The binder, a nanobody, covered a largely helical surface of a HigA-family addiction module antidote protein from Bacillota. Nonpolar and aromatic side chains from two stretches of the target made up much of this surface, with charged residues among them.

Target sequence: MLHRENQTKQYHTSSAADLLKEVMDYYDITQADLAERIGVSQKNISDILNRKRYLTEVLVIRIEKVMGISSKLLLSLDSNYKLQLAEQDSNTTTET

Starting nanobody: EVQLVESGGGLVQAGGSLRLSCVASGIISSKPLMAWYRQPPGNERDWVATIFKGRIYYADSVKGRFTVSRDNAKNTLYLQMNSLEPEDTATYYCWDFSNKIWGQGTLVTVSS

Residues are numbered sequentially along each chain, not by an antibody scheme. All structures and outcomes here came from modelling, and none was checked by experiment. Each variant made one substitution in the current lead, initially the starting nanobody, and was compared with that lead.

## Lys100Trp in CDR3

Lys100Trp gave a predicted gain and became the current lead. The lysine had made no stable contact, whereas tryptophan lay against the target's Val66 and Met67, probably burying exposed nonpolar surface. The binder's Ser30 also gained a hydrogen bond to target Tyr26.

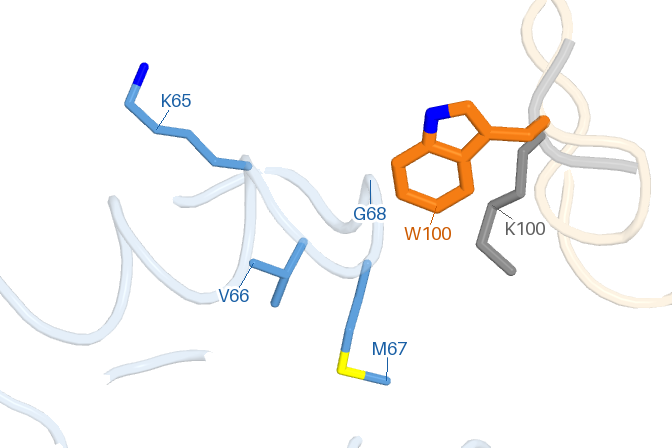
Lys100Trp near target Lys65, Val66, Met67 and Gly68, with the old side chain gray, the new one orange and target residues blue. These views use one predicted model apiece and draw its polar contacts as dashes; the text counts only contacts that most of the models share.

## Thr50Ile in CDR2

Thr50Ile was computed to be unfavorable. Isoleucine kept threonine's contact with target Leu73 and added Ile69 and Ser70, but the binder's Ser30 lost its hydrogen bond. The larger side chain may have fitted poorly despite touching more residues.

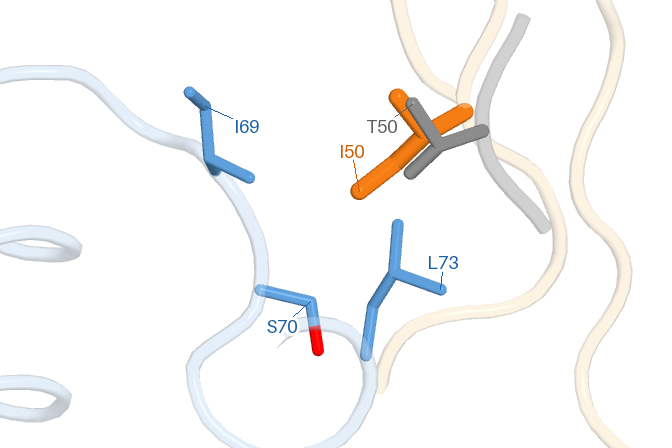
Thr50Ile beside target Ile69, Ser70 and Leu73.

## Trp95Asp in CDR3

Trp95Asp caused a large predicted loss. Tryptophan had rested on target Gly68, while aspartate found no lasting partner, and the binder's Ser30 and Ser98 lost their hydrogen bonds to target Tyr26 and Tyr27. A broad ring can cover the backbone exposed at a glycine, which a short, charged side chain probably could not.

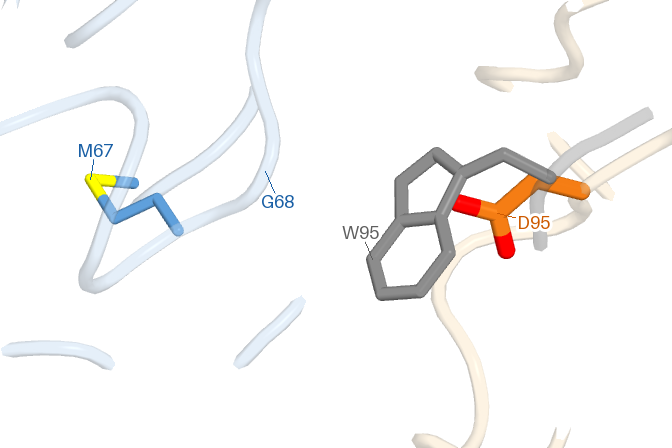
Trp95Asp near target Met67 and Gly68.

## Leu33Gly in CDR1

Predicted affinity was lower with Leu33Gly. Leucine had touched the target's Val23 and Ile69, whereas glycine offered only a backbone hydrogen bond to Tyr27. Contacts elsewhere were both gained and lost, and the new ones apparently did not make up for the missing hydrophobic packing.

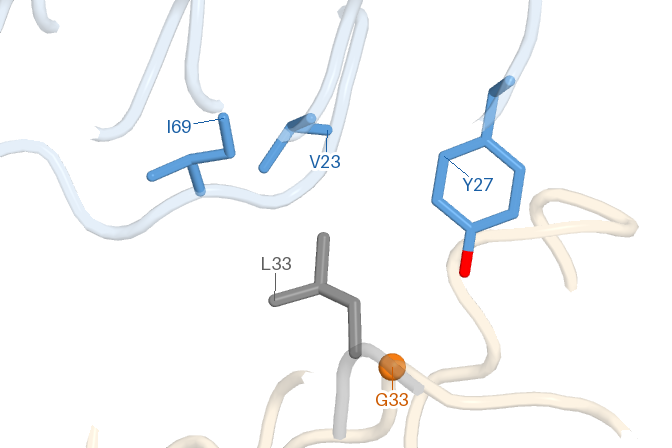
Leu33Gly with target Val23, Tyr27 and Ile69.

## Ser98Ile in CDR3

Ser98Ile came out behind in the prediction. Isoleucine still touched target Tyr27 but, lacking a hydroxyl, could not keep serine's hydrogen bond to it, a likely cause of the loss. The binder's Ser30 and Trp47 also lost contacts.

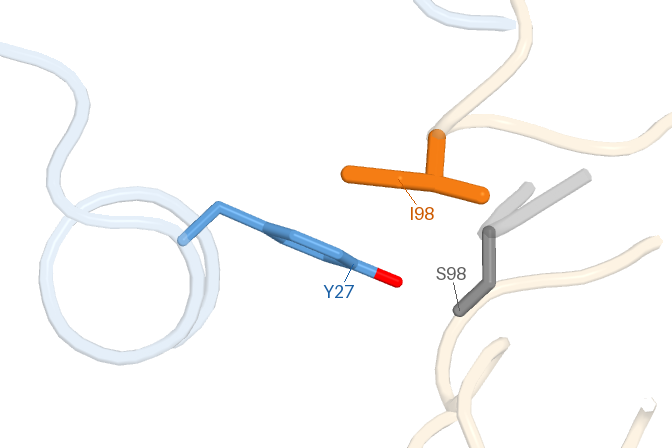
Ser98Ile next to target Tyr27.

## Arg55Ser in CDR2

Arg55Ser left predicted affinity about the same, and the lead was retained. Arginine's salt bridge to target Glu22 disappeared, and serine made no consistent contact. The bridge seemed to contribute little, as is common for charge pairs exposed to water.

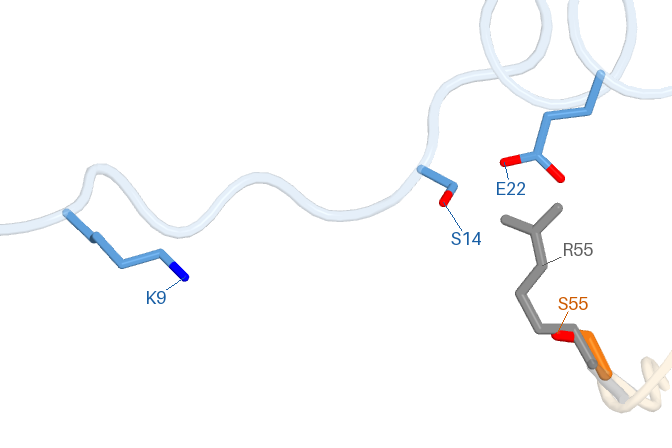
Arg55Ser with target Lys9, Ser14 and Glu22.

## Leu33Ile in CDR1

Leu33Ile was predicted to weaken binding greatly. Where leucine had met both Val23 and Ile69 of the target, isoleucine only grazed Val23. The two are equal in size, so branching next to the backbone probably gave the wrong shape, though the contacts did not explain why this cost more than glycine.

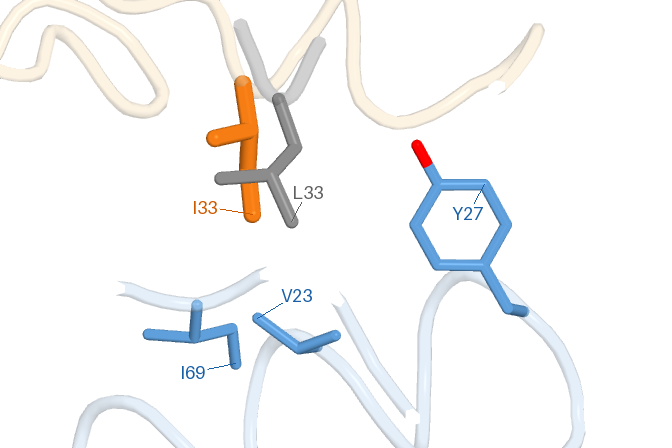
Leu33Ile with target Val23, Tyr27 and Ile69.

## Leu33Met in CDR1

Leu33Met produced a predicted loss. Methionine preserved the contacts with target Val23 and Ile69, and the binder's Lys53 and Phe97 gained others, so the contacts did not account for the result. Leucine may have filled the space better than the more flexible chain.

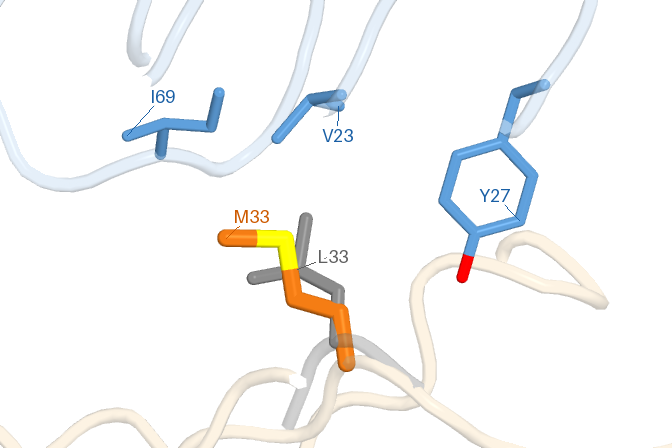
Leu33Met with target Val23, Tyr27 and Ile69.

## Ser98Gly in CDR3

Ser98Gly was computed to be unfavorable. The hydrogen bond to target Tyr27 went, along with most of the packing against it. Since a larger and a smaller replacement had both lost this bond and fallen behind, the serine hydroxyl appeared to matter.

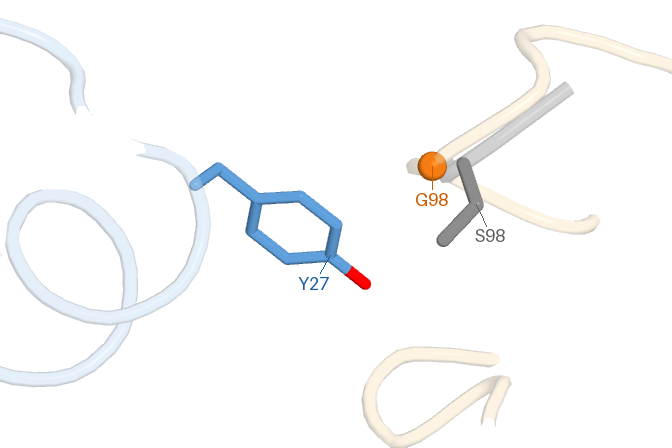
Ser98Gly next to target Tyr27.

## Phe52Tyr in CDR2

With Phe52Tyr, predicted affinity was far lower. Phenylalanine had nestled against target Leu19, Glu22 and Val23, but tyrosine only brushed Glu22. The whole binder shifted, and CDR1 lost contacts with both target Tyr26 and Tyr27. This mostly nonpolar site probably could not accommodate the added hydroxyl.

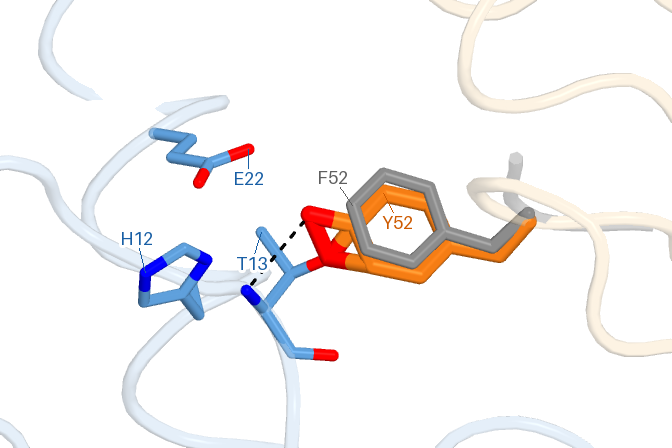
Phe52Tyr near target His12, Thr13 and Glu22, with the old binder superimposed on the new pose.

## Pro32Ala in CDR1

Pro32Ala came out ahead in the prediction and was carried forward. Alanine kept little of proline's contact with target Tyr26 and Tyr27, but its neighbors engaged them. Binder Ser29 replaced Ser30 in hydrogen bonding to Tyr26, Lys31 leaned on that ring, and the Leu33 backbone bonded to Tyr27. Removing proline's constraint may have let the loop settle more favorably.

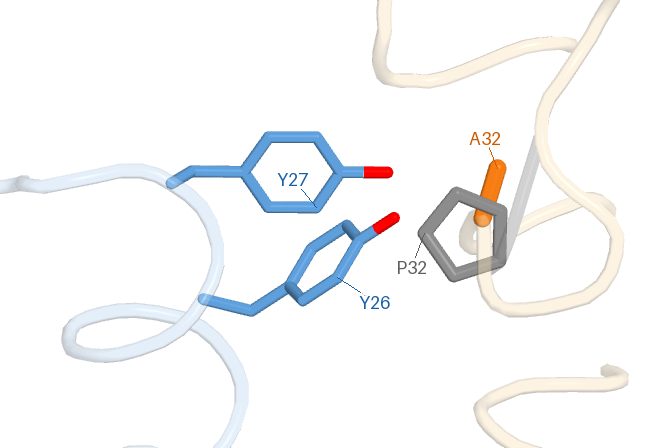
Pro32Ala beside target Tyr26 and Tyr27.

## Thr50Ser in CDR2

Thr50Ser was predicted to weaken binding. Without threonine's methyl group, the contact with target Leu73 nearly vanished. Together with the isoleucine result, this suggested a space closely matched to threonine.

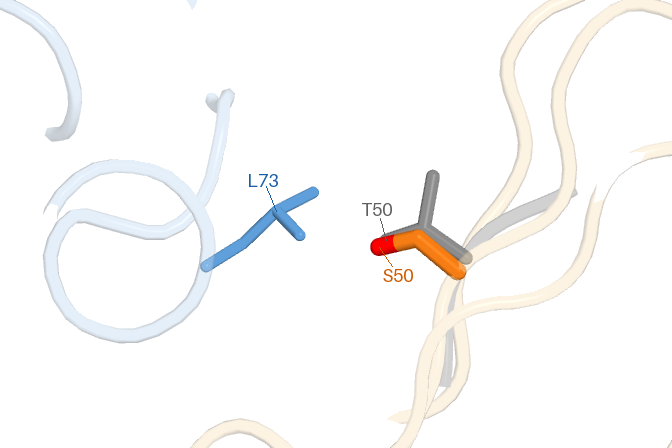
Thr50Ser beside target Leu73.

## Arg55Tyr in CDR2

Arg55Tyr led to a predicted loss. Tyrosine exchanged the salt bridge with target Glu22 for a hydrogen bond and touched both Glu22 and Tyr11. Elsewhere, binder Trp47 and Trp100 lost contact with target Lys72 and Gly68, respectively. Serine had been tolerated, so accommodating the ring was a likelier cause than losing the charge.

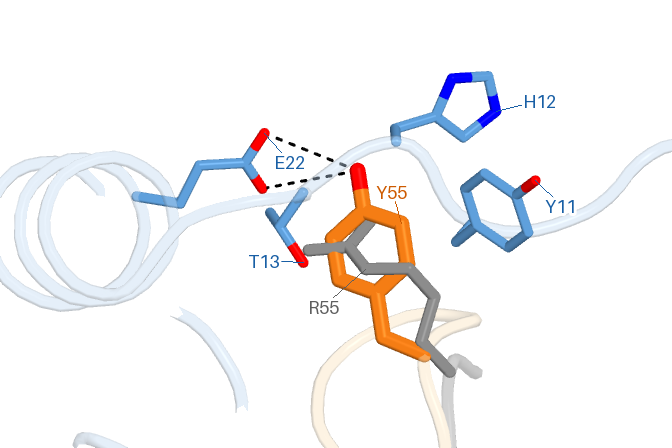
Arg55Tyr with target Tyr11, His12, Thr13 and Glu22.

## Trp100Arg in CDR3

Trp100Arg made essentially no difference in the prediction, and tryptophan stayed. In place of the ring's contacts with target Val66, Met67 and Gly68, arginine lay along Met67 and hydrogen bonded to the Val66 backbone, although it approached the like-charged target Arg37. Either side chain could apparently engage this patch, which the original lysine had not.

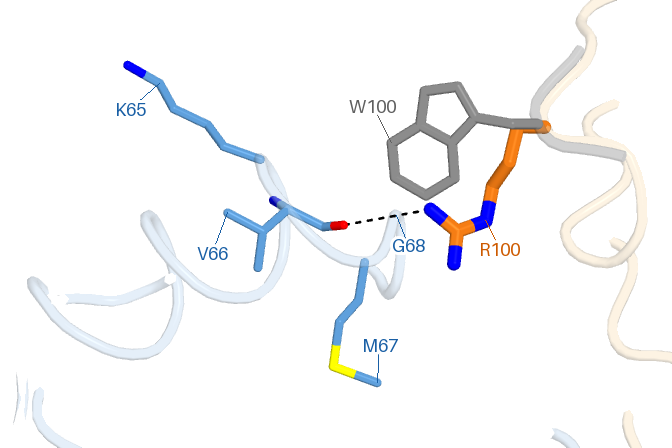
Trp100Arg near target Lys65, Val66, Met67 and Gly68.

## Phe97Arg in CDR3

Phe97Arg was predicted to strengthen binding and became the current lead. Arginine gave up phenylalanine's contacts with target Val23 and Ile29, kept those with Tyr27 and Met67, and added a hydrogen bond to the Met67 backbone. Binder Trp100 also reached target Lys65. A long side chain with a polar tip probably suited the site because it could both pack and bond.

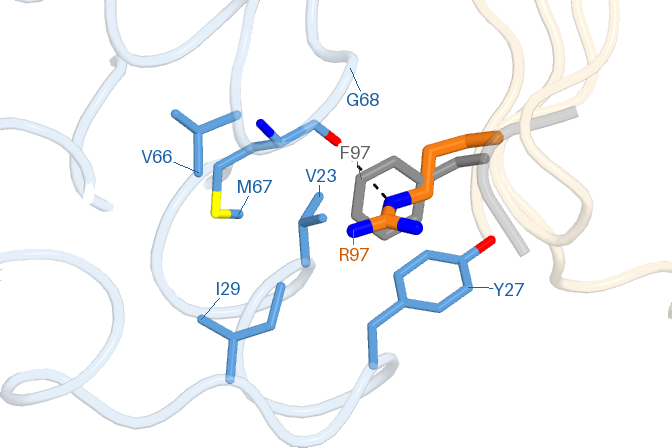
Phe97Arg among target Val23, Tyr27, Ile29, Val66, Met67 and Gly68.

## Ser29Tyr in CDR1

Ser29Tyr was computed to be about neutral and was not kept. Serine's hydrogen bond to target Tyr26 gave way to a marginal contact, suggesting that this bond alone was worth little.

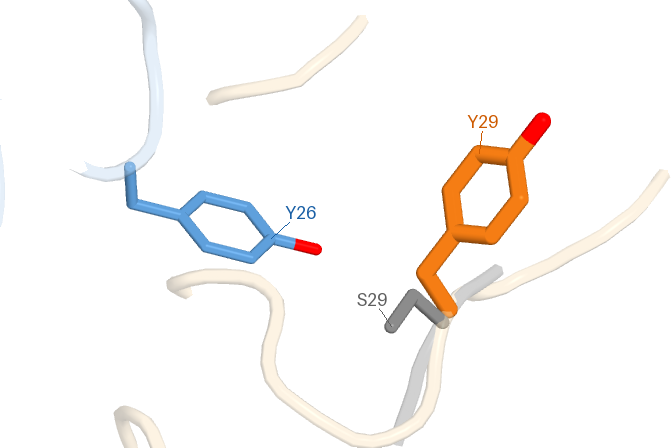
Ser29Tyr beside target Tyr26.

## The resulting design and the target's preferences

The best design combined Pro32Ala, Phe97Arg and Lys100Trp. It showed a large predicted gain over the starting nanobody, and its interface was modelled with confidence.

Final sequence: EVQLVESGGGLVQAGGSLRLSCVASGIISSKALMAWYRQPPGNERDWVATIFKGRIYYADSVKGRFTVSRDNAKNTLYLQMNSLEPEDTATYYCWDRSNWIWGQGTLVTVSS

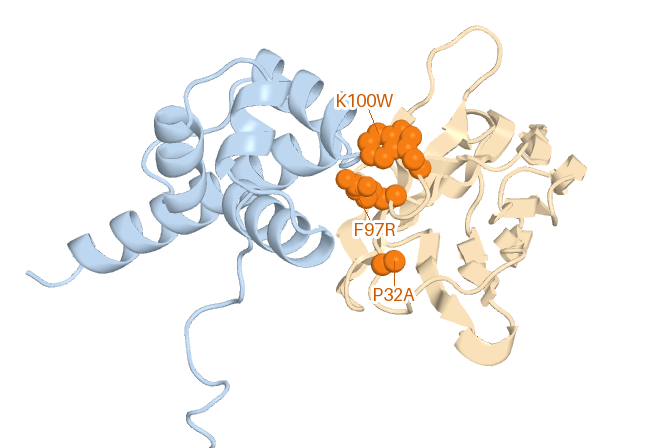
The final complex, with the target pale blue, the binder pale orange and side chains that differ from the start shown as orange spheres.

The predictions favored closely fitting side chains at the binder's most sensitive positions: Phe52 against target Leu19 and Val23, leucine at 33, Trp95 over target Gly68, and Thr50 against target Leu73. They also favored the Ser98 hydroxyl toward target Tyr27, arginine at 97 reaching the target's Met67 backbone, and tryptophan or arginine at 100 beside target Val66 and Met67. Alanine was preferred to proline at 32, where the surrounding loop met the target's two tyrosines. Binder Asp46, Trp47 and Tyr57 covered the region around target Lys72, Leu73 and Leu77 but were never varied.

The side-chain bonds from binder positions 29 and 55 appeared individually dispensable, and extra contacts did not guarantee a predicted gain. The predictions argued most strongly against a hydroxyl on the ring at 52, isoleucine at 33 and aspartate at 95, and also against resizing 50, removing the hydroxyl at 98 or placing tyrosine at 55.